Interviewer: The target is signal peptidase I from Actinomycetes, possibly a single domain of it: MTDWTSGNAAEDGQPTRGWLVGHFIDPSEGVRSSNDVEVKWGIHPAGDKRPEWTSDDQRTTLVLLVEGHFRVDVTDGSKTMERPGDYIMWGAGVDHSWEALADSVVMTVRWPSQT

The starting binder is an antibody Fv: VH: EVQLVESGGGLVQPGGSLRLSCAASGFKVKGYYMNWVRQAPGKGLEWVGEIDRDSKSPTTHYAESVKGRFTISRDDSKNSLYLQMNSLKTEDTAVYYCARLDRYNDIDGPPRDLLDPWGQGTTVTVSS VL: DIVMTQTPLSLSVTPGQPASISCKSSQSLYFFGVNLFLNWVLQKPGQSPQRLIYEASIRDSGVPDRFSGSGSGTDFTLKISRVEAEDVGVYYCMQSRSLPTFGQGTKLEIK

Backbone model:
């Protein structure tokens, strides 16, 4: 395995539906296969939304807008992400929901990476 | 009730063209990947092609055996899917099914890919 | 393309006896701790295909509990604990990880 790699997140994440990094990446992909962190490149057409709120996830999660207009709701608040670099972040056990208000690309980073 | 109904099949000579339609009811095709699958007489199922969700420039993909000859399109205002078949060959003789692919992709969860429902099929016969 | 290989291609079973169908994929269908992309489809005589099992082991609505799916990664099995006359047809495994592909099918007949 090489100690480094490079590519394009949309292309390289496509076989795992946007997941670029995590324990579920084939070990032959080298450093993309990780037990420490999970990274997703999420492409969401306008109107995509979660049908229900999450429950009981134990990961720390960051969602960051790459492009578009995207709302994330958490138990005590919400963030409408409107420009590149806008983000929202939550710790273990925080229920959330979301909606793409326009065609959007978001990056999700969460940890740890485990089953 | 969620349904897909294919139409437009028939008898055509080799080298000819035919256009199949797939009309959806009980759901909007906007937002779903749509697929064509065929079955030659006495044979198994063969995937033909797919058109992605309604975006401004939907991507299509085709099996190698039909690439360059078949074109998938959608008309979300008519809630319909189409398969334009050109340069038909005898090996294209089959029952053609359309099927919906529900690709759900959470921002922080696993994807879900459900190929359901299937239409009842329309028969294409290519012979001289 | 992901190649799906089924065995056997034909199966003749006495009513009330079990049946087992194997499916192998050329690439892993395992993701996120589950086999997300493995599906079983049944085509009964004279009918269109219908979904039987998704995510390798989850029965579709209305599918009897005598059907069970199992397996991991690249090796999958569909079992029928007690075959009934209504179970005749052709069983296909298929993958939805990439562009869909199907196994060759297994024809189930009553002896």
């Amino acid at each position: 395995m090489t100690d480094w790699t490079s590519g394009n997140a949309a292309e390289d994440g496509q076989p795992t539906r946007g997941w670029l990094v995590g324990h579920f990446i084939d070990p032959s992909e080298g450093v993309r296969s990780s037990n420490d962190v999970e990274v997703k490149w999420g492409i969401h057409p306008a109107g995509d939304k979660r049908p229900e709120w999450t429950s009981d996830d134990q990961r720390t999660t960051l969602v960051l807008l790459v492009e578009g207009h995207f709302r994330v709701d958490v138990t005590d608040g919400s963030k409408t992400m409107e420009r590149p670099g806008d983000y929202i972040m939550w710790g273990a056990g925080v229920d959330h929901s979301w909606e793409a208000l326009a065609d959007s690309v978001v990056m999700t980073v969460r940890w740890p990476s485990q089953t | 009730e969620v349904q897909l109904v294919e139409s437009g099949g028939g008898l055509v000579q080799p080298g000819g063209s035919l256009r199949l339609s797939c009309a959806a009811s009980g759901f909007k095709v906007k937002g779903y990947y749509m697929n064509w699958v065929r079955q030659a007489p006495g044979k198994g199922l063969e995937w033909v092609g797919e058109i992605d969700r309604d975006s401004k420039s939907p991507t299509t993909h085709y099996a190698e055996s039909v690439k360059g000859r078949f074109t998938i399109s959608r008309d979300d205002s008519k809630n319909s899917l189409y398969l334009q078949m050109n340069s038909l060959k005898t090996e294209d003789t089959a029952v053609y099914y359309c099927a919906r692919l529900d690709r759900y992709n959470d921002i922080d969860g696993p994807p879900r890919d459900l190929l359901d429902p299937w239409g009842q099929g329309t028969t294409v016969t290519v012979s001289s | 393309d992901i190649v799906m290989t089924q065995t056997p291609l034909s199966l003749s079973v006495t009513p009330g006896q079990p049946a087992s169908i194997s499916c192998k994929s050329s690439q892993s269908l395992y993701f996120f701790g589950v086999n997300l992309f493995l599906n079983w489809v049944l085509q009964k005589p004279g009918q269109s295909p219908q979904r039987l099992i998704y995510e390798a082991s989850i029965r579709d609505s209305g599918v009897p509990d005598r059907f069970s799916g199992s397996g991991s990664g690249t090796d999958f099995t569909l079992k029928i604990s007690r075959v009934e006359a209504e179970d005749v047809g052709v069983y296909y495994c298929m993958q939805s990880r990439s562009l869909p592909t199907f196994g060759q099918g297994t024809k189930l007949e009553i002896k």

What does the site look like?

Designer: Heavy CDR3 dominates it. Heavy I107 sits against the target's H44, F70 and W98, while heavy D106 and D113 form salt bridges with target R50 and R17. In light CDR1, F31 and F32 cover target W19 and F24. Numbering is sequential along each chain, and residues not marked heavy or light belong to the target. Every structure and outcome here reflects a computed picture of the interface rather than a measurement.

Interviewer: What does F to L at light position 31 do?

Designer: Predicted binding is stronger, and this variant becomes the incumbent, the design to beat. Leucine keeps the contacts with T16 and F24 but gives up W19. A smaller hydrophobic side chain may fit these loop residues more comfortably.

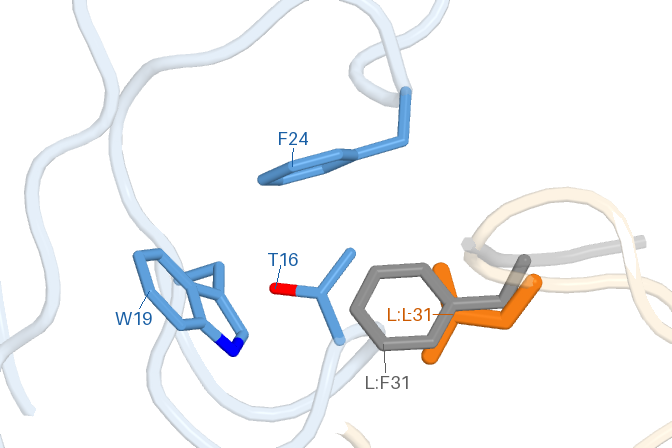
F to L at light position 31 near T16, W19 and F24, with the old side chain gray, the new one orange and target residues blue. The close-ups each come from a single predicted structure, whose polar contacts are dashed; only those that persist from model to model count as bonds in the text.

Interviewer: And S to A at heavy position 55, with F to T at light position 32?

Designer: The pair underperforms in silico. Heavy position 55, in CDR2, makes no lasting contact either way, while light T32 keeps F24 and loses W19. Reduced hydrophobic cover is a plausible cause, though the swaps cannot be separated.

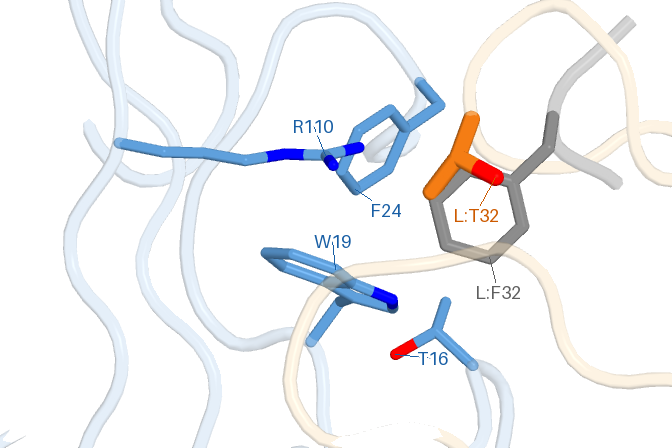
F to T at light position 32, with target T16, W19, F24 and R110.

Interviewer: How about L to T at light position 31?

Designer: It is expected to hurt. Threonine only grazes T16 and F24, and light R97 loses its hydrogen bond to the P15 backbone. Threonine is probably too short and polar to replace leucine.

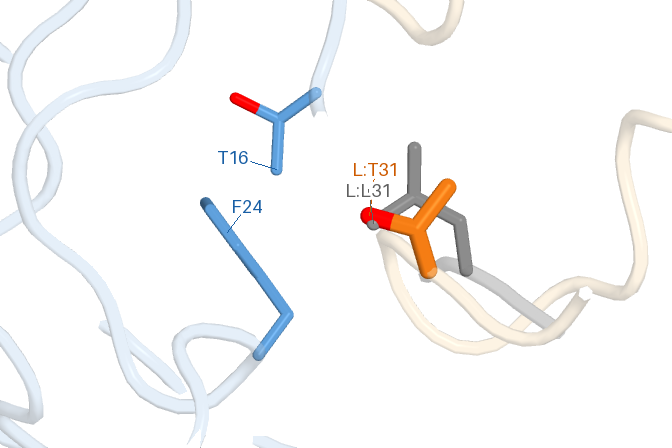
L to T at light position 31, beside target T16 and F24.

Interviewer: What about D to A at heavy position 108, in CDR3?

Designer: The predicted effect is positive, so alanine joins light L31 in the incumbent. It gives up packing and a hydrogen bond with H96 but keeps the backbone bond to R110. Removing a negative charge near D57 may relieve repulsion. Heavy N105 also moves from R17 to I43 and H44, which could contribute.

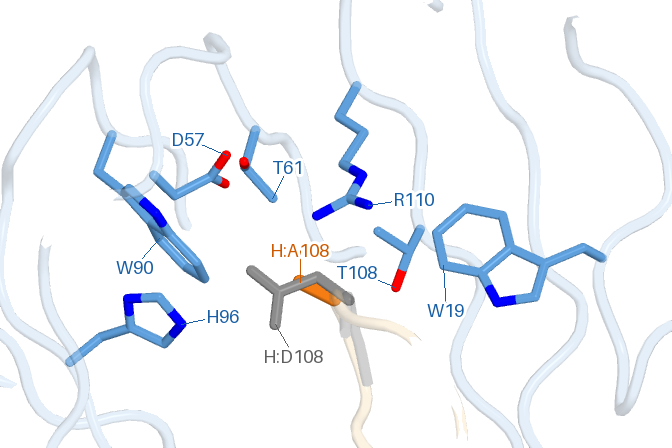
D to A at heavy position 108, near target D57, H96 and R110.

Interviewer: On that background, what does L to F at light position 31 give?

Designer: Weaker predicted binding. The ring regains W19, but light R97 loses its bond to P15. Leucine comes out ahead on both backgrounds, so touching more of the target need not mean fitting it better.

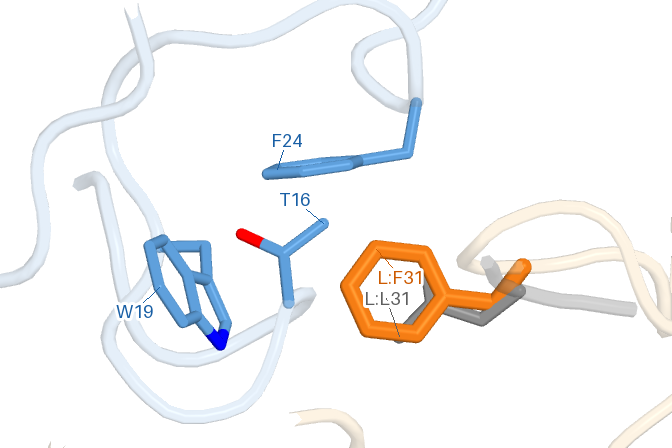
L to F at light position 31, with target T16, W19 and F24.

Interviewer: And L to Y at light position 31?

Designer: That is predicted to impair binding severely. Tyrosine hydrogen bonds to W19 and the T16 backbone, but the packing against F24 goes, as do heavy N105's contacts with I43 and H44. The new bonds apparently cannot compensate for a bulkier, more polar side chain.

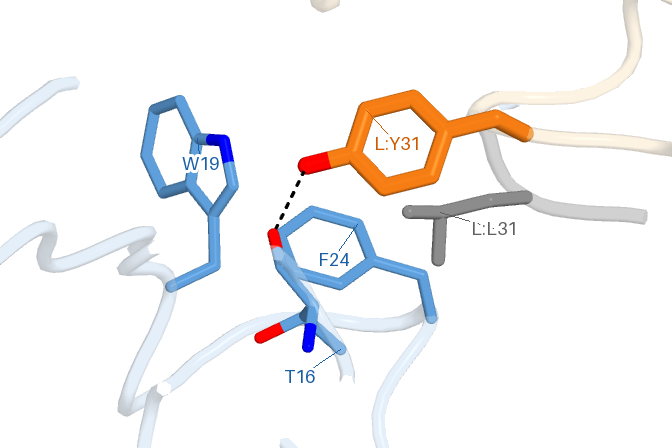
L to Y at light position 31, among target T16, W19 and F24.

Interviewer: What happens with R to Q at heavy position 103?

Designer: Predicted binding is far weaker. This CDR3 arginine lies near the like-charged R17, which glutamine merely brushes. Heavy Y33 and E50 now engage R17, while heavy N105 loses I43 and H44 and light L31 loses T16. Removing an apparent repulsion may disturb the surrounding arrangement, though the contacts do not explain so large a drop.

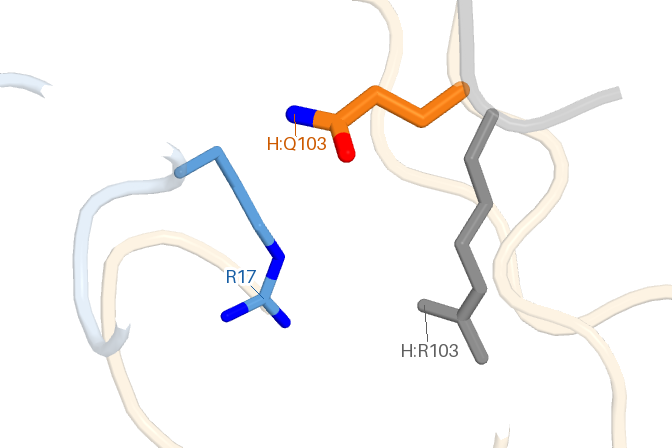
R to Q at heavy position 103, beside target R17.

Interviewer: Take R to Y at heavy position 53, with R to M at light position 97.

Designer: Predicted binding is essentially unchanged, and the incumbent stays. In heavy CDR2, a salt bridge with D48 gives way to packing against P45. In light CDR3, the bond to P15 gives way to a faint contact with R17. The swaps may each matter little, or they may cancel.

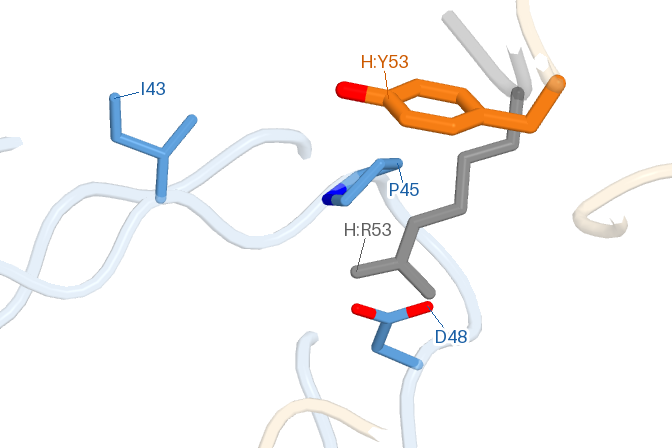
R to Y at heavy position 53, with target I43, P45 and D48.

Interviewer: What of Y to T at heavy position 104, with L to D at light position 31?

Designer: The predicted effect is strongly negative. Heavy Y104, in CDR3, rests against R50, P51 and W98, whereas threonine hardly reaches K49 and W98. Light D31 abandons T16 and F24 and only skims P15. Both swaps strip away packing, so either could be responsible.

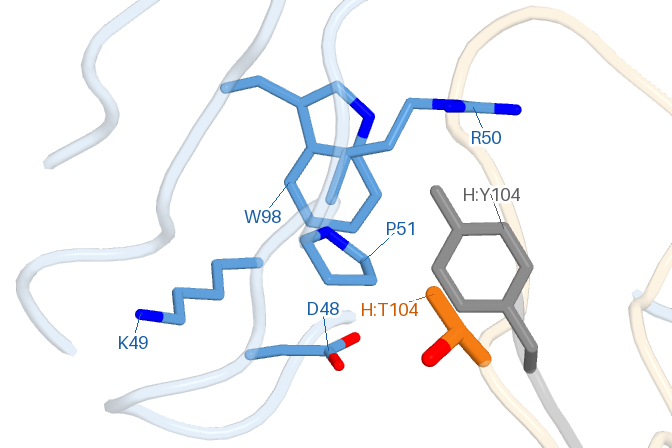
Y to T at heavy position 104, near target K49, R50, P51 and W98.

Interviewer: And I to L at heavy position 107, with F to Y at light position 32?

Designer: Together they are expected to hurt. Heavy L107 retains V63, F70 and W98 but loses H44. Light Y32 keeps W19 and F24 and adds hydrogen bonds to E38 and R110. Leucine's different branching may fit less well, but tyrosine could share the blame.

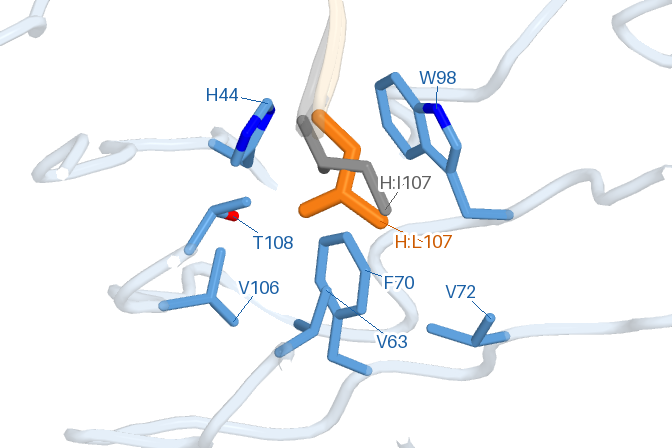
I to L at heavy position 107, among target H44, V63, F70 and W98.

Interviewer: How does F to I at light position 32 fare?

Designer: It underperforms in silico. Isoleucine meets W19 and F24 just as phenylalanine does, so the direct contacts offer no explanation. Heavy N105 does slip from I43 and H44 back to R17, suggesting an indirect cost.

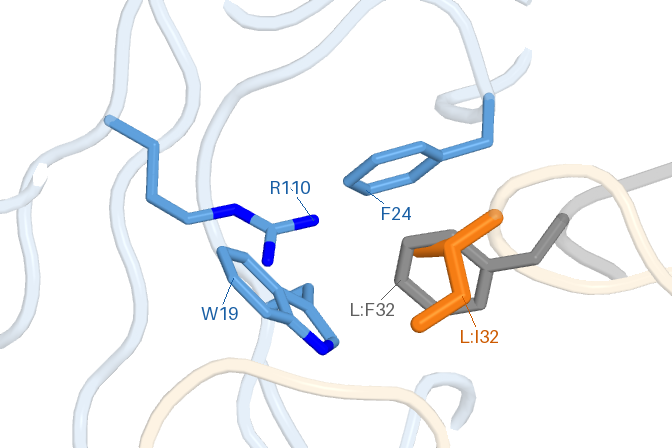
F to I at light position 32, with target W19, F24 and R110.

Interviewer: What about I to Y at heavy position 107?

Designer: Predicted binding is weaker, and the antibody adopts a different pose. Isoleucine nestles among the strand residues H44, V63, F70 and W98, with its backbone bonded to T108. Tyrosine keeps only W98, probably because its ring is too large for that pocket.

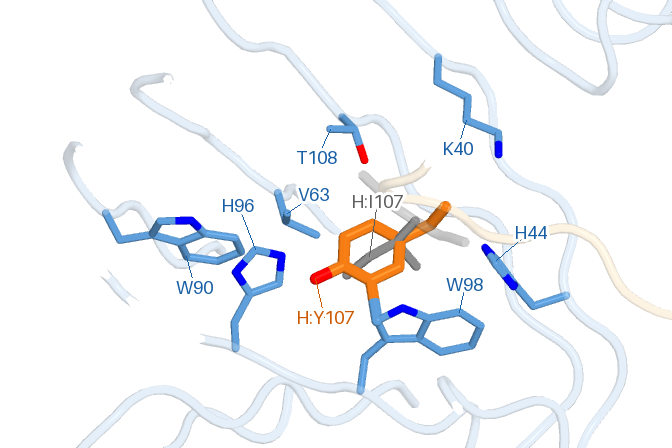
I to Y at heavy position 107, near target H44, V63, W98 and T108.

Interviewer: And R to K at heavy position 53, with L to F at light position 31?

Designer: The predicted effect is negative. Lysine preserves the salt bridge with D48, and phenylalanine again adds W19. Since that light swap underperforms alone, it is the likelier cause.

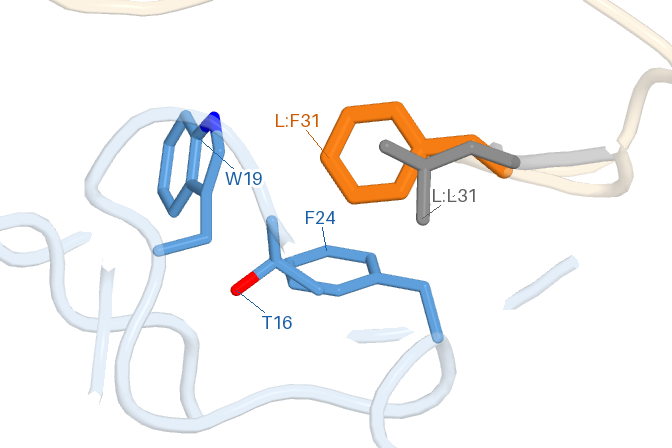
L to F at light position 31, beside target T16, W19 and F24.

Interviewer: What comes of A to D at heavy position 108, with F to L at light position 32?

Designer: This variant outperforms the incumbent in silico and replaces it. The pose shifts, and light L32 leaves W19 and F24 for the target's I43, D103, S104 and V105. Heavy D108 is near D57 again, but it regains the H96 hydrogen bond and forms a salt bridge with R110, which may offset the repulsion. Heavy R103 also no longer crowds R17. Neither swap can take the credit alone.

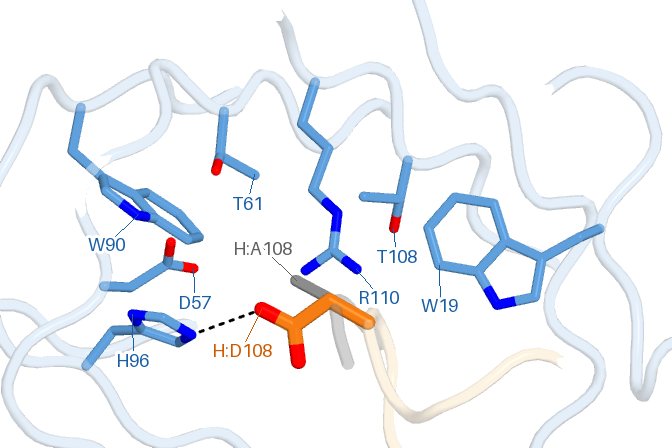
A to D at heavy position 108, with target D57, H96 and R110.

Interviewer: How about S to R at heavy position 55, with D to R at heavy position 102?

Designer: Predicted binding is much weaker. In the incumbent, heavy S55 hydrogen bonds to E52, whereas arginine just grazes A46. Heavy position 102, in CDR3, has no stable target contact either way. The pose moves, and heavy D108 loses its salt bridge. Added bulk and positive charge may unsettle the loops.

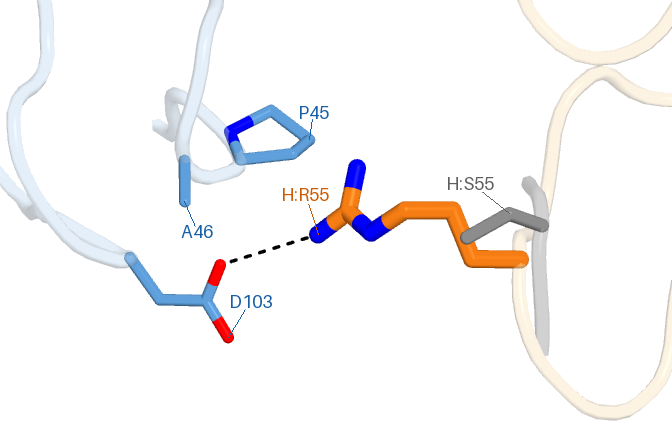
S to R at heavy position 55, near target P45, A46 and D103, with the old binder overlaid on the new pose.

Interviewer: And D to E at heavy position 102, with L to R at light position 32?

Designer: They are expected to hurt badly. Heavy E102 still makes no steady contact. The pose shifts, and light R32 leaves the I43 patch for F24, pairing with E38 but lying close to R59 and R110. Repulsion and lost packing could explain it, although the heavy swap may contribute.

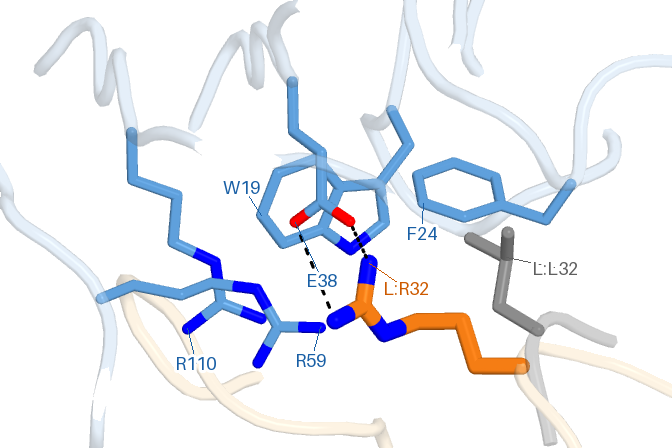
L to R at light position 32, near target F24, E38, R59 and R110, with the old binder overlaid on the new pose.

Interviewer: Which variant ranks highest overall?

Designer: The one with F to L at light positions 31 and 32, and heavy D108 as at the start. Its interface is modelled with confidence, and its predicted binding is far stronger than the starting design's.

Its sequence is: VH: EVQLVESGGGLVQPGGSLRLSCAASGFKVKGYYMNWVRQAPGKGLEWVGEIDRDSKSPTTHYAESVKGRFTISRDDSKNSLYLQMNSLKTEDTAVYYCARLDRYNDIDGPPRDLLDPWGQGTTVTVSS VL: DIVMTQTPLSLSVTPGQPASISCKSSQSLYLLGVNLFLNWVLQKPGQSPQRLIYEASIRDSGVPDRFSGSGSGTDFTLKISRVEAEDVGVYYCMQSRSLPTFGQGTKLEIK

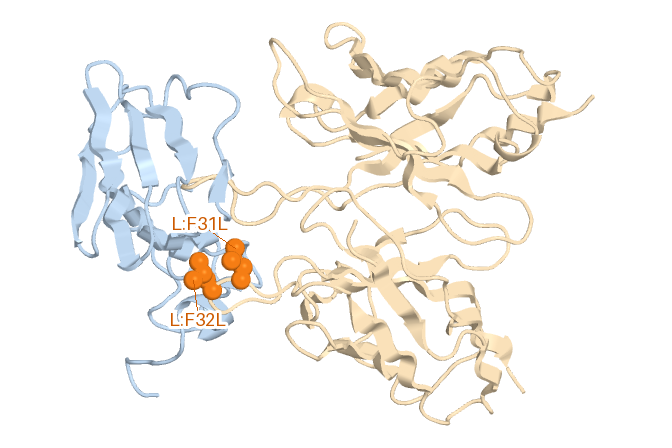
The whole final complex, with the target pale blue, the binder pale orange and side chains that differ from the start as orange spheres.

Interviewer: So what does this target want from a binder?

Designer: The predictions favor a heavy CDR3 anchor, with isoleucine at heavy 107 against F70 and W98, and probably an aromatic at heavy 104 against R50, P51 and W98. Aspartates at heavy 106 and 113 pair with R50 and R17, though no variant tests them. Heavy 103 prefers arginine to glutamine. Heavy 108 depends on context: alanine does better alongside light F32, while the top design has aspartate paired with R110.

At light 31 and 32, the predictions favor leucines, which in the top pose cover the patch around target I43 and D103. They argue against tyrosine at heavy 107, aromatic or small polar residues at light 31 and, from paired swaps only, arginine at light 32 or heavy 55 and 102.